User: The target is a bacterial four helix bundle protein.

Target sequence: MFKFTQLRAWQNARKFAVEVYRLTSEFPSDERYGLTAQIRRSSVSVSANIAEGFSRQGAKEKAQFYSIALGSLTETLSHAYIANDLGFLPSDRLQLLEEKVTDIHKMTNGLIKSAKGRTS

Starting binder: SMTFRELMVELVKYSLEKDKKKFREFAKKVVKEDELLRELAEFLLEMLKYDATFEDLIKFFGLTEEEVKEFEKEAEKQ

Predicted complex (target, then binder):
Amino acid sequence: MFKFTQLRAWQNARKFAVEVYRLTSEFPSDERYGLTAQIRRSSVSVSANIAEGFSRQGAKEKAQFYSIALGSLTETLSHAYIANDLGFLPSDRLQLLEEKVTDIHKMTNGLIKSAKGRTS
Amino acid sequence: SMTFRELMVELVKYSLEKDKKKFREFAKKVVKEDELLRELAEFLLEMLKYDATFEDLIKFFGLTEEEVKEFEKEAEKQ
């Protein structure tokens, strides 16, 4: 049974990925294999690493995958800033993504805290 | 009703066939008929609406390479 689908962090990462795909559908077609592909890939990696961290048995491994998810969140936001600088992503949409990143970051840090292998 | 694993096998099957239209038809049926998997099927349909690739959808669930290969073998038996 794949119970990671019940995690708030995963559910929010799922919604975040949809929003990234929706916003990037409006990017120039010349970016299909460039910035669009990059930001979409990093956004999917957030949920992928939360799911994988949940499925691991050891606390150390769990924390490692959750930390990779945090890195993917940062990467997604970095791409979003670039998109904003290039005029592809309006500032109000960037702000909405920043808020979602902040929320998922907090939830994912909560998962790291709950993993017991942090002290060993 | 369908299990999560069976949904993943179908996702992998249609990925091998490169047939987004058939997968969308399948997923719409899941939305209609399977209460437990409805939300996941709706998510998959929405990602496809915005041109997600099958590789993105498979990656989203964090499946290992071994799991993907196992599902590919199972899909080929069908």

All structures and binding effects here are computed, not measured.

Good or bad for predicted binding: L36K?

Model: Good, so it becomes the running best. Neither leucine nor lysine at this helix 3 position touches the target steadily, so contacts don't explain the gain.

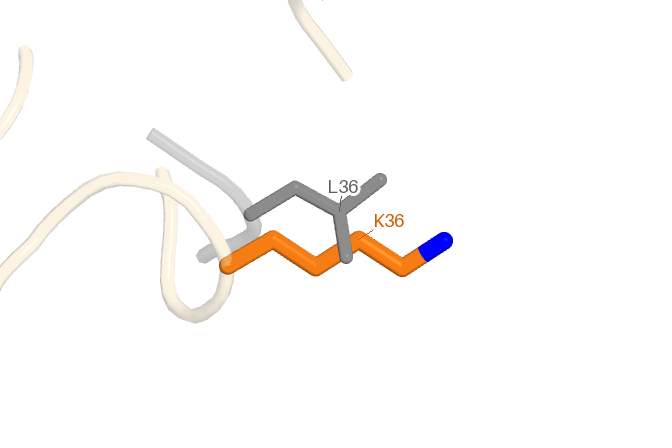
L36K, with no target residue close enough to draw; close-ups show old side chains gray, new ones orange and target residues blue. These views use one predicted model apiece and draw its polar contacts as dashes; the text follows the consensus of the predictions, so the two can differ.

User: Would one expect the Y50H/L63Q/E67Q variant to bind less well than the running best?

Model: Yes, far weaker binding is predicted, with no reliable placement on the target. Binder Tyr50 lay against target Tyr21 and Arg22 and hydrogen-bonded to Arg22 and Arg40, while binder Leu63 met target Phe2 and Glu67 grazed target Met1. More polar replacements may weaken the packing, but no single substitution can be blamed.

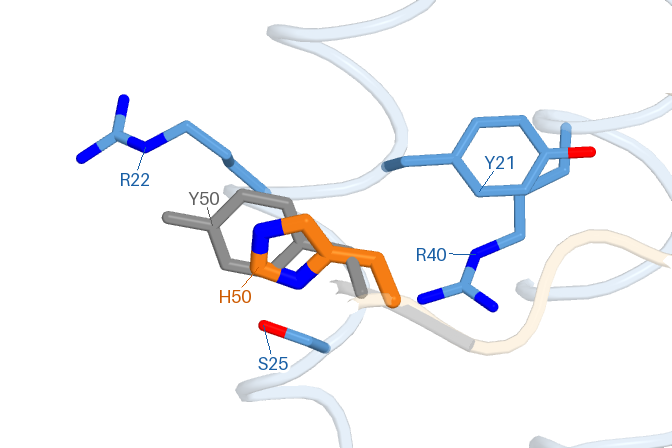
Y50H beside target Tyr21, Arg22, Ser25 and Arg40.

User: Does F4I/D51Y/E67Q improve predicted binding, or is it a liability?

Model: It's a serious liability, which the contacts don't explain. Binder Ile4 still meets target Phe2 and Thr5, and positions 51 and 67 still only brush the target. Binder Met8 and Phe71 even gain contact with Phe2.

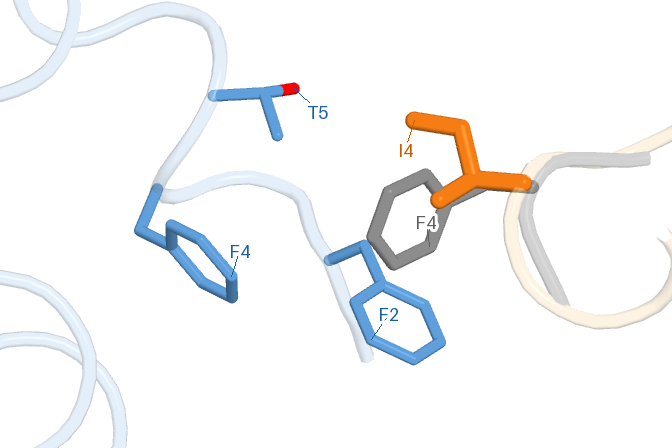
F4I beside target Phe2, Phe4 and Thr5.

User: I'm curious whether A52Y/F60P/L63G is predicted to leave the target bound more firmly.

Model: No, much less firmly in the prediction, and the binder's position becomes uncertain. Its Ala52 touched target Tyr21, its Leu63 touched Phe2, and its Phe60 made backbone hydrogen bonds to Trp10 and Ser47. Proline could distort helix 4, though tyrosine's bulk or the lost leucine could also matter.

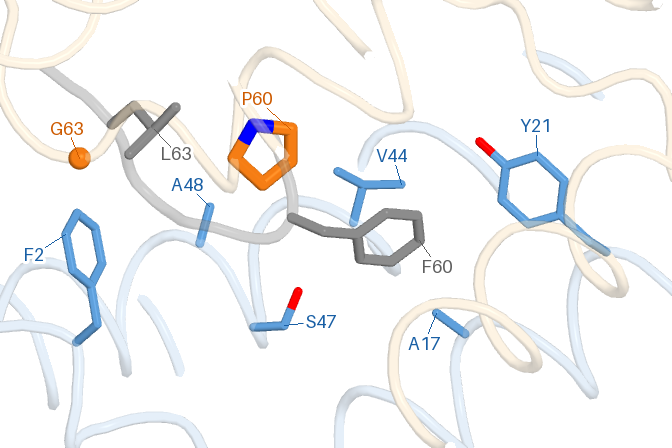
F60P/L63G laid onto the earlier pose, beside target Phe2, Ala17, Tyr21, Val44, Ser47 and Ala48.

User: Good or bad for modelled binding: A27L/F60V?

Model: Very good, and both substitutions carry forward. Binder Val60 keeps the backbone bonds and the contact with target Val44, but gives up packing against Ala17 and Ser47. The large ring therefore seems dispensable. Position 27, in helix 2, has no lasting target contact either way, and the credit can't be divided.

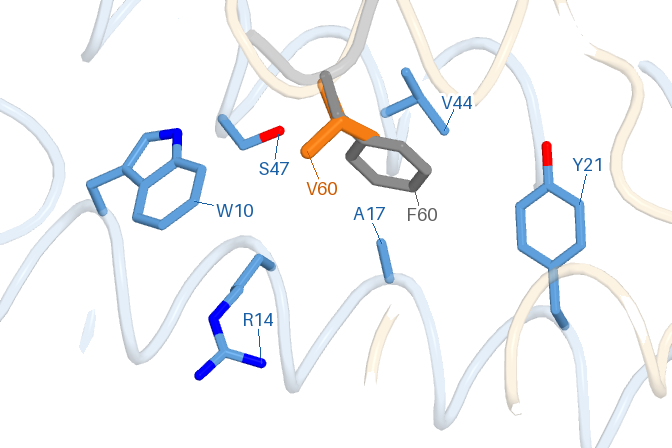
F60V beside target Trp10, Arg14, Ala17, Tyr21, Val44 and Ser47.

User: Is weaker binding predicted for K59Q than for the running best?

Model: No, comparable binding is predicted, and Lys59 stays. Glutamine in this helix 4 position still rests on target Val44 but loses lysine's packing and hydrogen bond with Ser45, suggesting those add little.

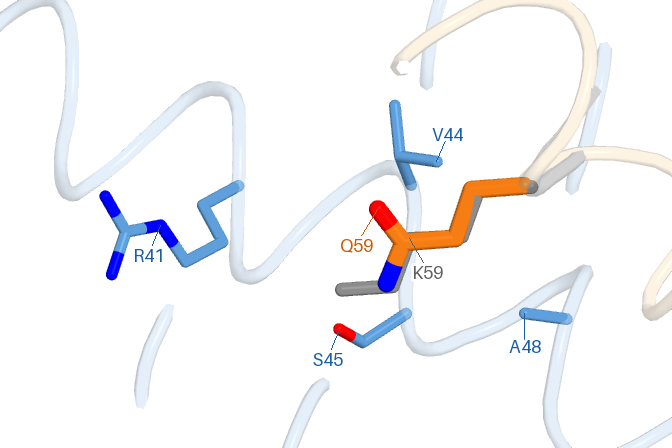
K59Q beside target Arg41, Val44, Ser45 and Ala48.

User: Is D56R/F61L/L63E predicted to help or hurt?

Model: It hurts badly, leaving no dependable pose. Binder Asp56 hydrogen-bonded to target Tyr21, Phe61 nestled against target Phe4 and Trp10, and Leu63 skimmed Phe2. Reversing a charge near the target's arginines or removing the aromatic ring could each contribute.

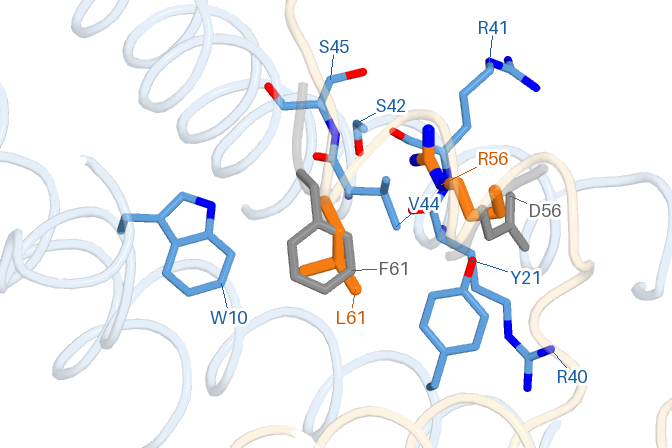
F61L/D56R laid onto the earlier pose, beside target Trp10, Tyr21, Arg40, Arg41, Ser42, Val44 and Ser45.

User: Is R5N expected to leave the target bound more firmly?

Model: No, about as firmly by computation, so Arg5 remains. From helix 1 it leans on target Phe2, which the shorter asparagine scarcely reaches. That contact appears to be minor.

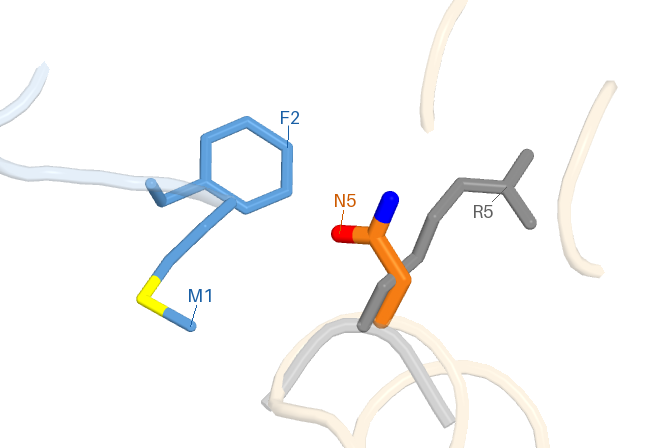
R5N beside target Met1 and Phe2.

User: Good or bad for predicted binding: F43D/L44A/D51G?

Model: Good, making this the running best. Binder Phe43 lay against target Arg14 and Val18; Asp43 keeps the Val18 contact and forms salt bridges with Arg14 and Lys15. Binder Glu39 also pairs with Lys15, and Val60 and Phe61 now touch Arg14.

Gly51 gives up a salt bridge to target Arg32, Val60 loses its bond to Trp10, and Phe61 leaves target Phe4. Position 44 stays off the interface. Matching the target's positive charges plausibly helps, though the effect of F43D isn't isolated.

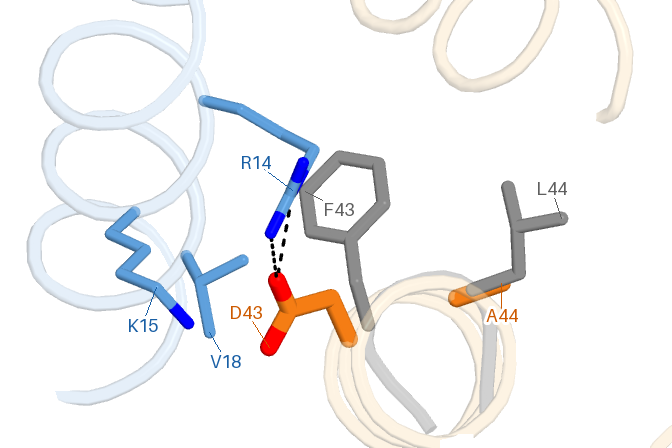
F43D/L44A beside target Arg14, Lys15 and Val18.

User: Would one expect F71E to bind less well than the running best?

Model: Yes, weaker binding is expected. Binder Phe71, in helix 5, sits against target Phe2, and glutamate loses that contact. A charged side chain is probably a poor partner for this nonpolar ring.

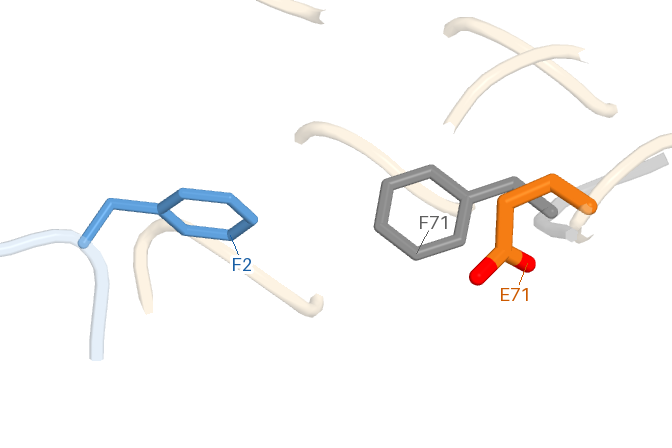
F71E beside target Phe2.

User: Does F4Q/L40D improve modelled binding, or is it a liability?

Model: It's a major liability. Binder Gln4 keeps target Thr5 but loses target Phe2 and Phe4. Binder Asp40 trades leucine's packing on Trp10 and Arg14 for a salt bridge to Arg14, and binder Phe61 loses Trp10 too. The lost aromatic contacts seem to outweigh the charge pair and the new contacts from binder Met8 and Asp43.

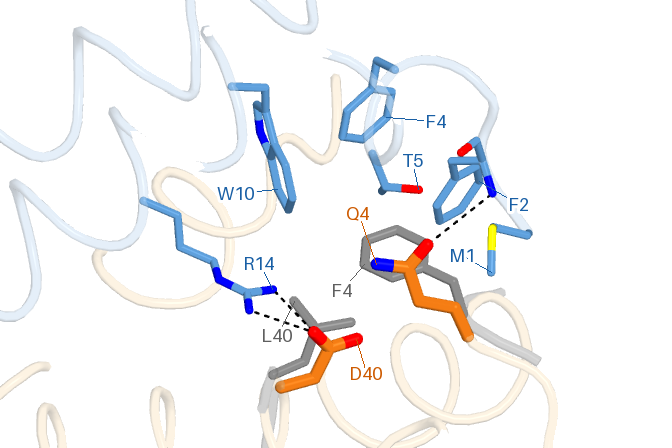
F4Q/L40D beside target Met1, Phe2, Phe4, Thr5, Trp10 and Arg14.

User: I'm curious whether F4D alone gives a firmer predicted hold.

Model: No, a looser one is predicted. Binder Asp4 hydrogen-bonds to target Thr5, and Val60 regains its bond to Trp10, but position 4 no longer touches target Phe2 or Phe4. Hydrogen bonds apparently don't make up for that ring packing.

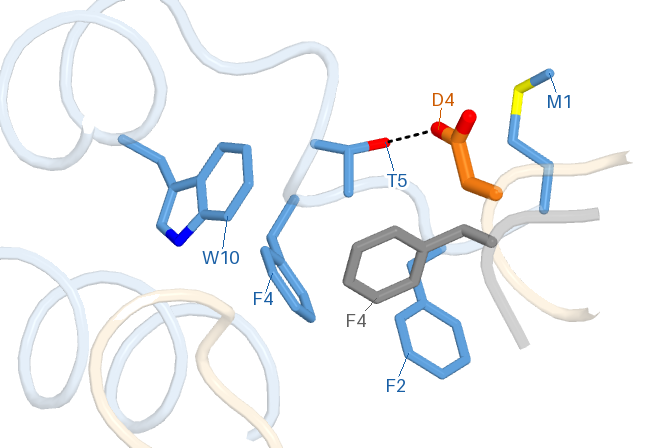
F4D beside target Met1, Phe2, Phe4, Thr5 and Trp10.

User: Good or bad for computed binding: G62I/L63I/E67Y?

Model: Very bad. Binder Gly62 lay just within reach of target Phe4, Trp10, Ala48 and Ala51, while isoleucine there makes no consistent contact. Position 63 shifts from target Phe2 to Phe4 and Ala51, and Tyr67 keeps glutamate's contact with Phe2. The loop may need glycine's small size or flexibility, but that isn't tested alone.

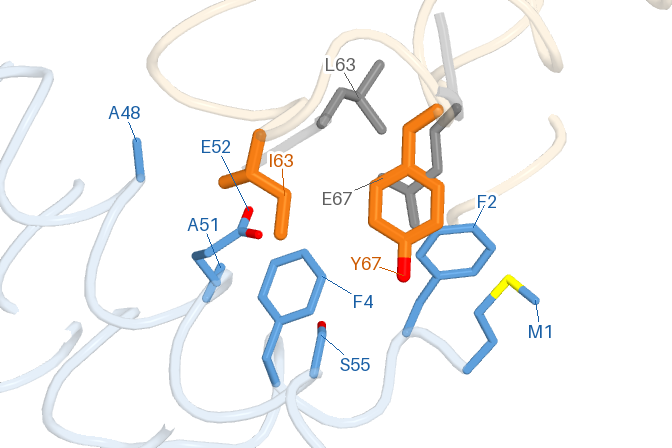
L63I/E67Y beside target Met1, Phe2, Phe4, Ala48, Ala51, Glu52 and Ser55.

User: Is the D56N variant expected to bind less well than the running best?

Model: No, similar binding is expected, and Asp56 is kept. Asparagine preserves both the hydrogen bond and the packing with target Tyr21, while binder Lys59 picks up Ala48. The negative charge seems unnecessary here.

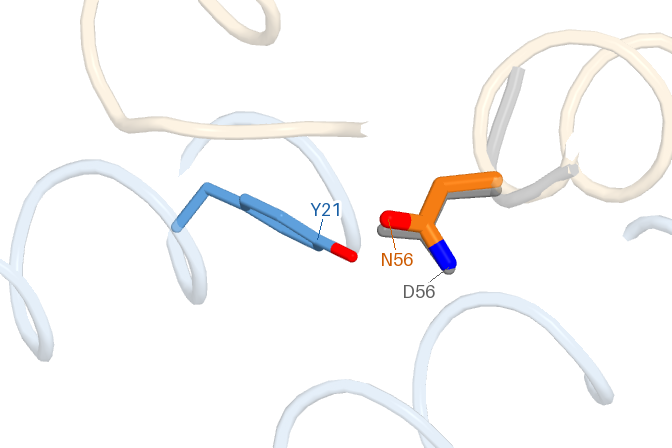
D56N beside target Tyr21.

User: Is F4H/E67A a predicted improvement or a liability?

Model: A liability. Binder His4 retains target Phe2 and Thr5 but not target Phe4. Binder Ala67 falls short of Phe2, and Leu40 loses Trp10, though Met8 gains Phe2. Poorer coverage of the target's aromatic residues may be the cause, through either substitution.

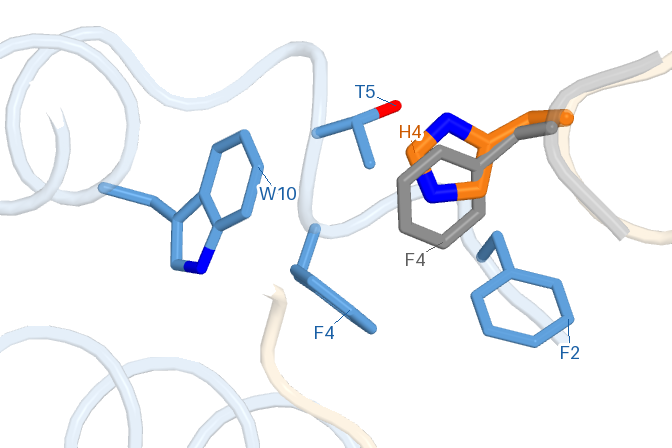
F4H beside target Phe2, Phe4, Thr5 and Trp10.

User: Is Y50V/K59Y predicted to leave the target bound more firmly?

Model: No, far less firmly in the prediction. Binder Val50 still touches target Tyr21, Arg22 and Ser25 and keeps the backbone bond to Arg40, while Tyr59 adds Ala48 to its Val44 contact. These contacts don't account for the drop, though valine offers less surface than tyrosine and suits helices poorly.

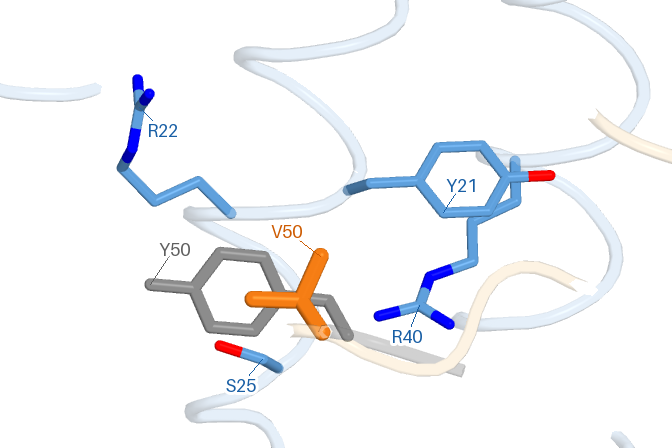
Y50V beside target Tyr21, Arg22, Ser25 and Arg40.

User: Which design is best overall, and what does this target want?

Model: The best carries A27L/L36K/F43D/L44A/D51G/F60V. It is predicted to bind far better than the start, with a confidently modelled interface.

Final sequence: SMTFRELMVELVKYSLEKDKKKFREFLKKVVKEDEKLRELAEDALEMLKYGATFEDLIKVFGLTEEEVKEFEKEAEKQ

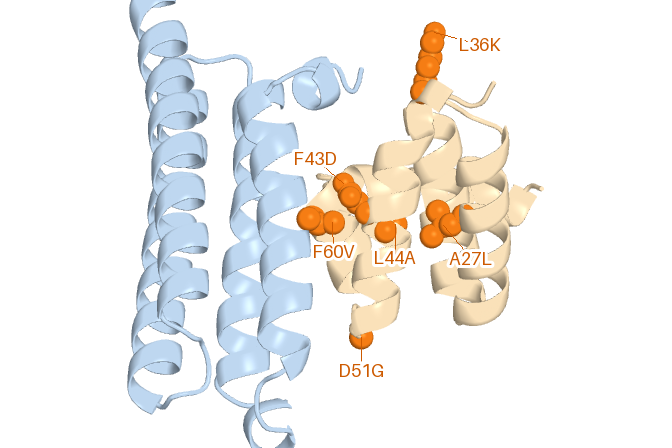
The final complex, with the target pale blue, the binder pale orange and side chains differing from the start as orange spheres.

The predictions favor nonpolar packing against target Phe2, Phe4 and Trp10. Single substitutions support phenylalanine at binder positions 4 and 71, while evidence for Leu40, Phe61 and Leu63 comes only from combinations.

Along helix 3, the favored design sets acidic Glu39, Asp43 and Glu46 against target Arg14, Lys15 and Arg22, with binder Met47 and Tyr50 covering target Tyr21. In helix 4, aspartate or asparagine at 56 can hydrogen-bond to Tyr21, and valine suffices at 60. Binder positions 5 and 59 tolerate the neutral polar replacements tried.

The predictions argue against acidic side chains facing the target's phenylalanines. More tentatively, they also discourage replacing binder Tyr50, putting proline at 60 or adding bulk at Gly62.